The target is a DUF1465 family protein from Sandarakinorhabdus, or possibly one domain of it. Its site is a mostly helical surface with both nonpolar and charged side chains, and the binder is a 66-residue minibinder with two helices.

Target sequence: MAESSSSTVAGDPALHGPGGADAQGNVASGGVGNANLGSVNRDSRAAVSGGRTRRRSAPLRSHLDALYHDTIAVSEAARRWFDGPGRLWREELPPQPSLAAAMEALGVTTRLLSVMNWLLRPAHDGDVAVVGPIDCPLPPALPADHPLLATEGGPIALASRQLLDRAHQLAGDFGEPT

Starting binder, our first working design: DKASKISAAFAFNQAAQPYLERKNESNDDDDEEAIKEVIEEVDELADDAWDILIELIKEAEERFER

Predicted starting complex, target first:
Amino acid sequence: MAESSSSTVAGDPALHGPGGADAQGNVASGGVGNANLGSVNRDSRAAVSGGRTRRRSAPLRSHLDALYHDTIAVSEAARRWFDGPGRLWREELPPQPSLAAAMEALGVTTRLLSVMNWLLRPAHDGDVAVVGPIDCPLPPALPADHPLLATEGGPIALASRQLLDRAHQLAGDFGEPT
Amino acid sequence: DKASKISAAFAFNQAAQPYLERKNESNDDDDEEAIKEVIEEVDELADDAWDILIELIKEAEERFER
């Protein structure tokens, strides 16, 4: 079975969305209007505006402010751990896991740097309606057995990756039309 | 001033890419001493990245904390 299905069933929830809601908003953090709390179903209606597909349920500036505050918090946590106990922890590992941890620590710092730099571009200042692409590529996922994941640095590394992903999503959702 | 901080951050990210790619391309996990040398280089880059990030955070406070 499957149906058959494979796609038959859960494939199409849109059959009733027409009722009122429209599309999905995109969203802001936390209250990203559409996919998040706005999934109150309602929202999911990008279609209401035709094919413009850009979600604008919350102002772009509000999304940028939220990303900024979250990036500051993760930067503070990352510096506290990686520049202190995390370095001591890593120095006790065998060479290969120690290198893997050091490379991810550099990756964390460069991702935070890239997100902050992206937030500060002059074209993103003020009440803007679009943002440009962010230059830092998304990294491959950490292996499930990466040594950092068993430590307090694991959540911090994952958070830095989520921040970068959020910046990429904003650049796609609010970017220049292709 | 702001433009120069943004340019410095971009240049640093470009300089860090070879080390990030070395991990992916490296196949010489042979010598413990060679690995320790790479770790030292990576650590120096991370320390430099923190200095740049701190300067960007100071600049961001003027823009996001009004």

All structures and outcomes here are computed, and confirming them would take experiments.

## Trial 1: Q17L

Problem: How does the Q17L variant stack up against the working design on predicted binding?

Solution: Roughly level. Neither glutamine nor leucine at binder position 17 keeps steady contact with the target, so the added hydrophobic surface seems to go unused.

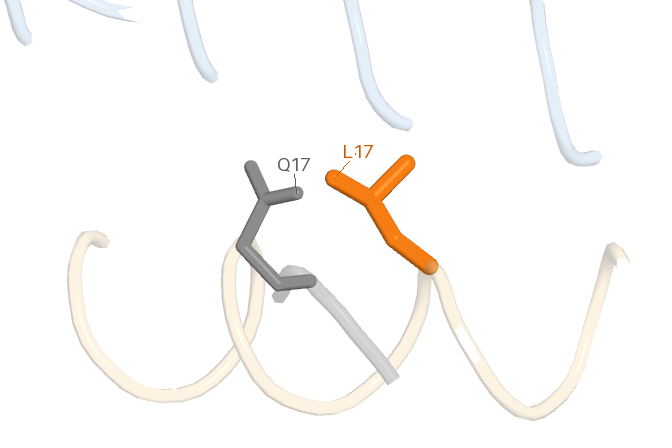
Q17L has no target residue near enough to draw; close-ups show old side chains in gray, new ones in orange and target residues in blue. In every panel, a dashed line is a polar contact in that particular model; the text counts only contacts that most of the models share.

## Trial 2: D47E

Problem: Does D47E raise predicted binding?

Solution: It doesn't; binding is flat. Binder D47 forms a salt bridge with target R87 but sits near the like-charged D83. The longer glutamate engages neither, so losing an attraction may offset losing a repulsion.

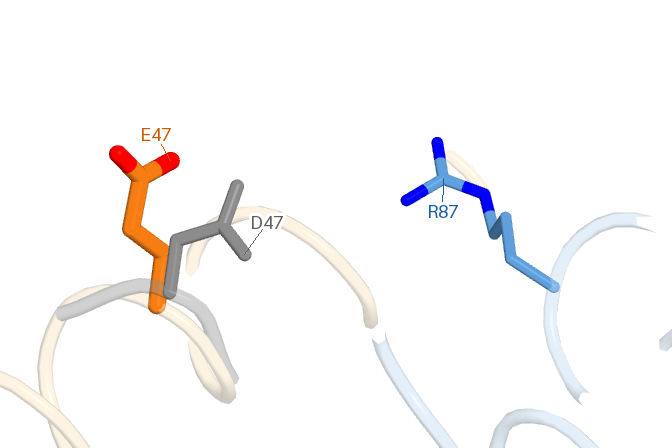
D47E beside target R87.

## Trial 3: A60V

Problem: How does the A60V variant compare in predicted affinity?

Solution: It falls short of the working design. Binder A60 nestles against target Y68 and L120, and valine also reaches M116. However, nearby binder L56 loses target L113 and N117. The branched side chain may be wedging a close fit apart.

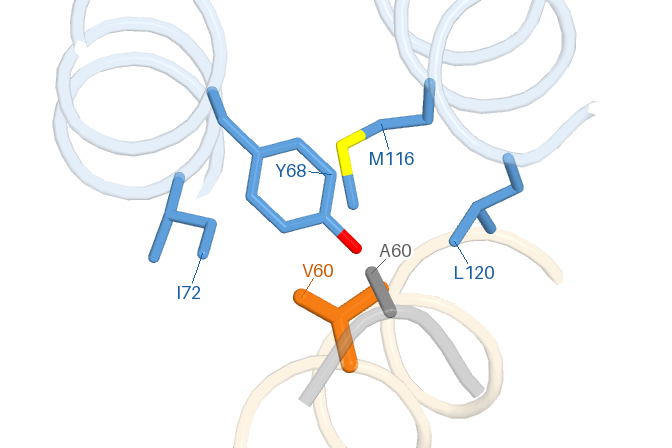
A60V with target Y68, I72, M116 and L120.

## Trial 4: K2L + A9E + A49F

Problem: Where does K2L + A9E + A49F stand on predicted binding?

Solution: About even with the working design. Binder A49 touches target T109, while phenylalanine also covers L106, T110 and L113. On the binder's first helix, L2 settles against target L113, S114 and N117, and position 9 moves from L113 and N117 to L106. The extra contact brings no net benefit.

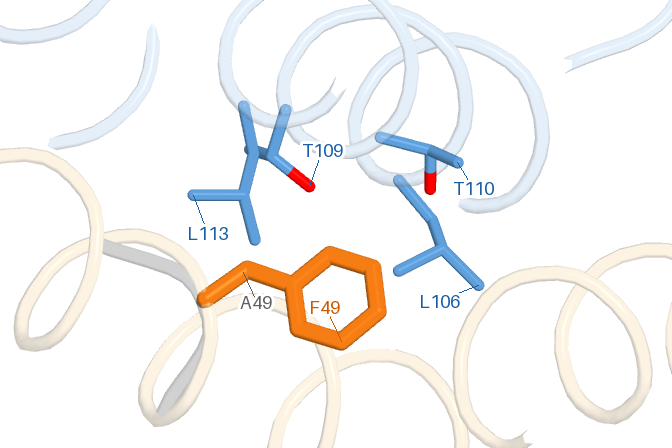
A49F with target L106, T109, T110 and L113.

## Trial 5: I54L + R66Y

Problem: Is I54L + R66Y predicted to strengthen binding?

Solution: No, it holds steady. Leucine leans on target R79 just as isoleucine does, and binder position 66 has no lasting contact either way. Binder E65 loses its hydrogen bond to target Y68 at no evident cost.

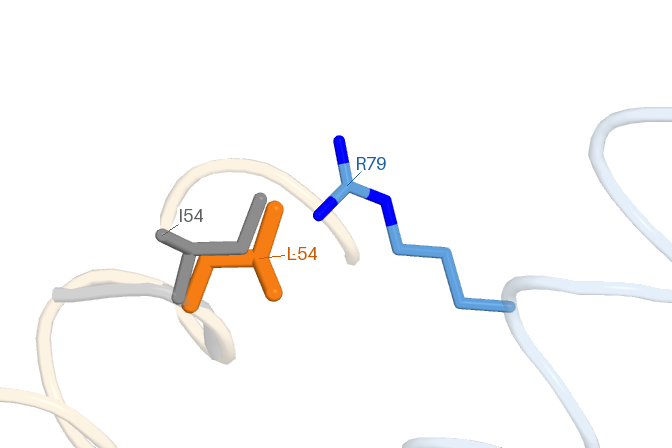
I54L beside target R79.

## Trial 6: R63F

Problem: How does R63F compare in modelled affinity?

Solution: It closely matches the working design. Binder R63 hydrogen-bonds to the backbone of target L120 and R121 and forms a salt bridge with D125. Phenylalanine keeps only the nonpolar contact with L120, suggesting that those polar links add little, perhaps because water competes for them.

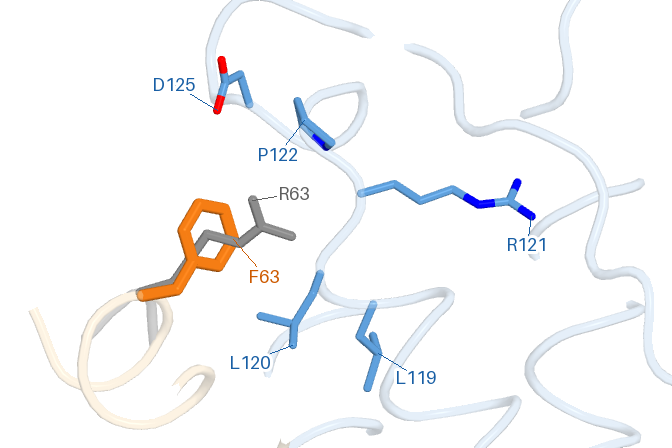
R63F with target L119, L120, R121, P122 and D125.

## Trial 7: L53I + F64L

Problem: How does L53I + F64L stack up on computed binding?

Solution: Roughly level. Binder L53 lies against target L112, L113 and M116. Isoleucine trades M116 for T109 and, being equally large and nonpolar, plausibly does the same job. Binder position 64 shifts from target Y68 to H69.

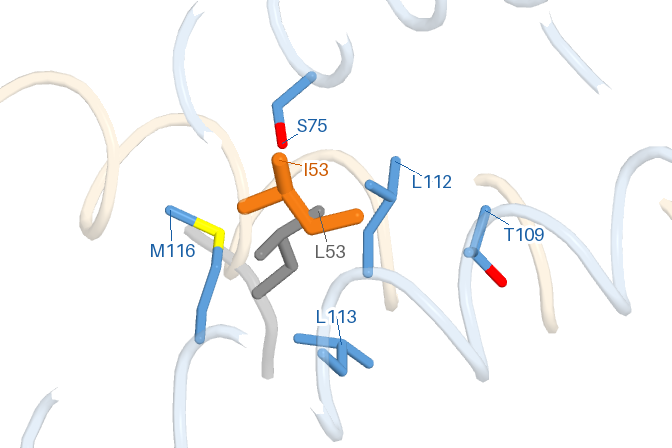
L53I with target S75, T109, L112, L113 and M116.

## Trial 8: F12Y + Y19E

Problem: Does F12Y + Y19E raise predicted binding?

Solution: No, it stays about the same. Binder F12 rests on target L113, whereas tyrosine only brushes L106. Glutamate at binder position 19 gives up a faint touch on target M103. Neither original ring appears essential.

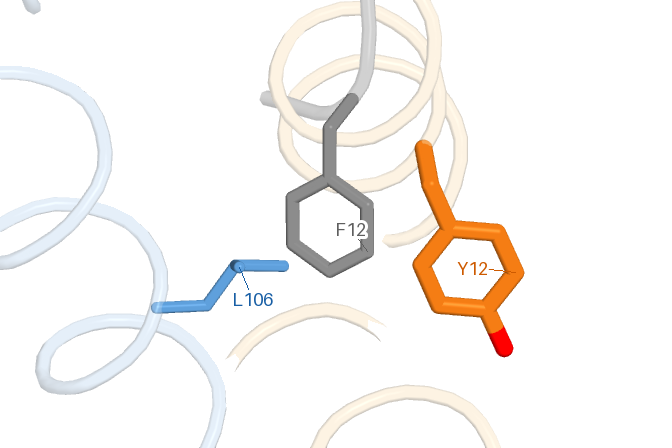
F12Y near target L106.

## Trial 9: A9N + F10L

Problem: How does A9N + F10L compare in predicted affinity?

Solution: It outperforms the working design and takes its place. Binder position 10 leaves the charged target D135 for L113 and S114, where leucine finds a nonpolar partner. Binder position 9 goes from contacting L113 and N117 to grazing L113, while binder Q17 and E21 reach target M103. The first helix may be seating better, though neither replacement can be credited alone.

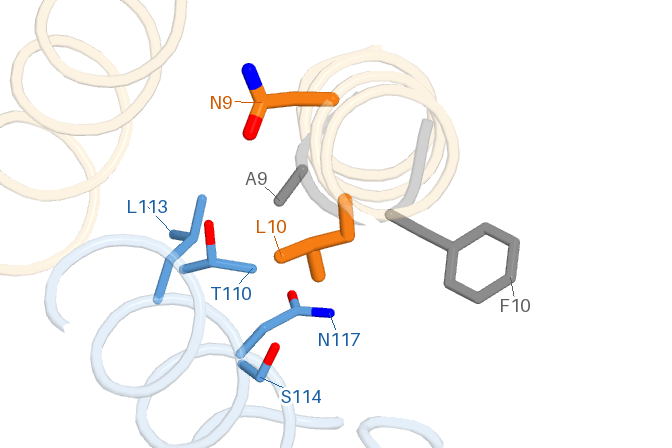
A9N + F10L with target T110, L113, S114 and N117.

## Trial 10: I39G

Problem: Where does I39G stand on predicted binding?

Solution: Ahead, so it joins the working design. Binder I39 presses against target S98 and L99, and glycine hardly reaches L99. Farther away, binder I6 gains target T110 and S114 while binder L10 loses L113 and S114. Glycine usually destabilizes helices, but removing bulk here may let the binder settle differently. The local contacts alone don't explain the gain.

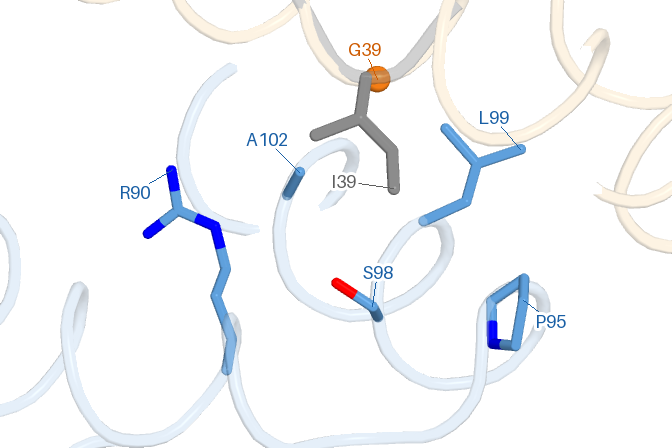
I39G with target R90, P95, S98, L99 and A102.

## Trial 11: N13S + A49T + I57R

Problem: Does N13S + A49T + I57R raise predicted binding?

Solution: It does, and all three replacements are carried forward. Binder R57 keeps isoleucine's contact with target I72 and adds a salt bridge to E76, a good use of arginine's long stem and charged tip. Binder T49 meets target T109 and L113, where alanine by now only skims T109. Binder S13 gives up asparagine's hydrogen bond to the target M103 backbone. The new contacts could explain the gain, but their shares are unknown.

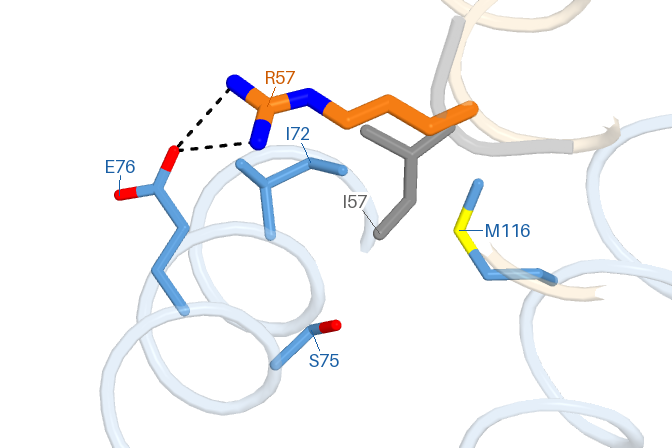
I57R with target I72, S75, E76 and M116.

## Trial 12: N9H + L53T

Problem: How does N9H + L53T compare in expected affinity?

Solution: It falls far short of the working design. Binder L53 fills a patch formed by target T109, L112, L113 and M116, which the smaller, more polar threonine scarcely reaches. Histidine loses the hydrogen bond that binder N9 now makes to target T110, and loosens against L106. Since isoleucine is tolerated at 53, lost nonpolar bulk is a plausible cause, though position 9 may matter too.

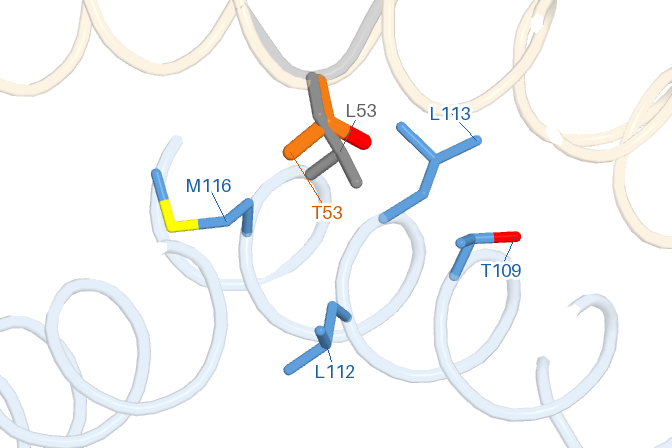
L53T with target T109, L112, L113 and M116.

## Trial 13: D47E

Problem: How does D47E stack up on predicted binding in the current working design?

Solution: Roughly level. This time glutamate keeps both the salt bridge to target R87 and the uneasy closeness to D83. Either acid seems to strike a similar balance.

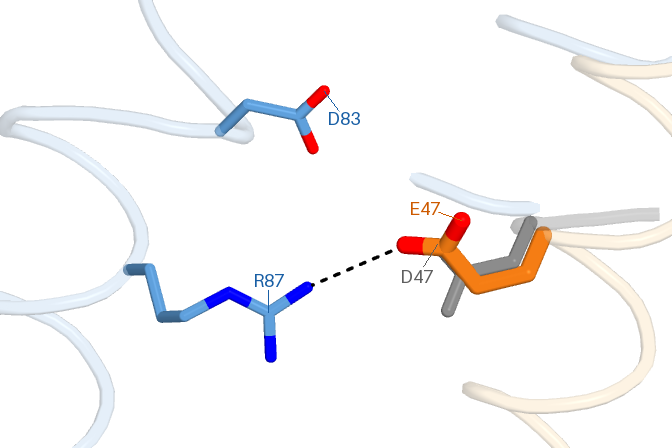
D47E with target D83 and R87.

## Trial 14: L20H + E32D + E65Q

Problem: Does L20H + E32D + E65Q raise predicted binding?

Solution: It doesn't; it lowers it. Binder L20 covers target L99, A100 and M103. Histidine retains only L99 of these, adding a backbone hydrogen bond to Q96. Binder D32 still touches target P95, while binder Q65 lets go of Y68. Reduced nonpolar cover is a likely contributor, but no replacement is isolated.

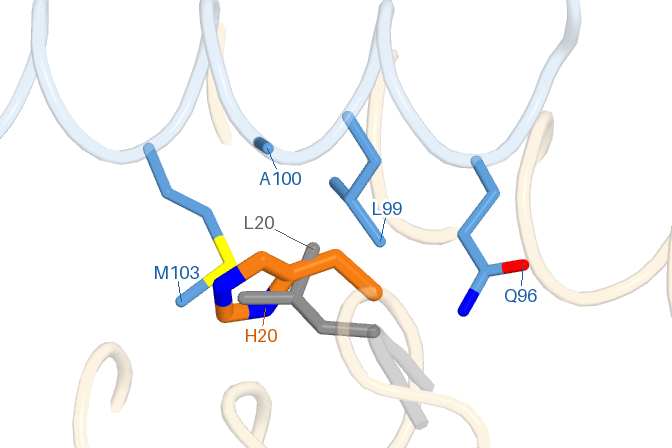
L20H with target Q96, L99, A100 and M103.

## Trial 15: Q17L + V42T + L45N

Problem: How does Q17L + V42T + L45N compare in modelled affinity?

Solution: It closely matches the working design. Binder T42, shaped much like valine, keeps target A102, M103 and L106. Binder N45 still meets L106, while L17 drops glutamine's contact with M103. Preserved shape may explain why the added polarity is tolerated.

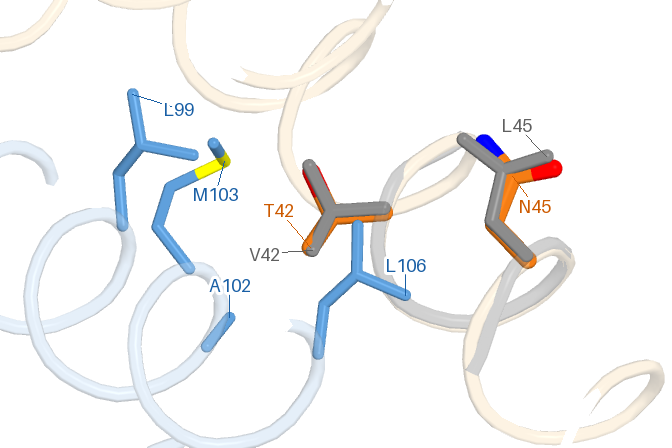
V42T + L45N with target L99, A102, M103 and L106.

## What this target wants

The best design comes from trial 11 and carries A9N + F10L + N13S + I39G + A49T + I57R. Its predicted binding is far better than the start's, and its interface is modelled with confidence.

Final sequence: DKASKISANLAFSQAAQPYLERKNESNDDDDEEAIKEVGEEVDELADDTWDILIELRKEAEERFER

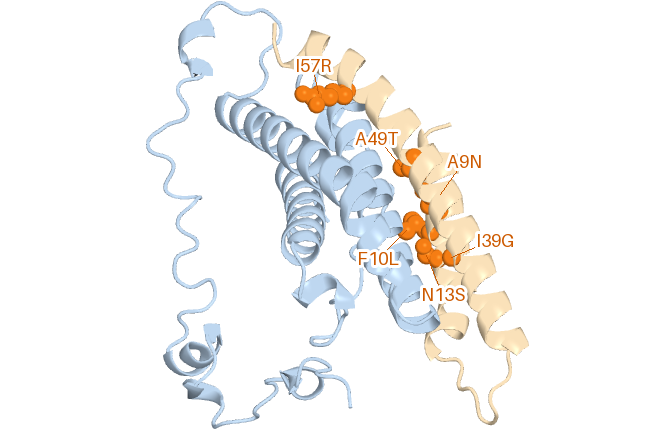
The final complex, with the target pale blue, the binder pale orange and changed side chains as orange spheres.

The predictions favor covering the target's nonpolar stripe from L99 through M103, L106 and L113 to L120. Binder L20 and L53 appear to need substantial hydrophobic side chains. Binder I6, I35, W50 and L56 also carry the interface, though none is varied here. Small residues suit the binder's closer approaches, with glycine at 39 and alanine at 60.

Polar residues in the favored design have specific partners: binder N9 with target T110, D43 with R90, D47 with R87 and R57 with E76. Binder positions 42, 45 and 63 tolerate changed chemistry. The predictions argue against valine at 60 and against combinations that put more polar residues at 20 or 53, and they give no reason to add bulk merely to make more contact.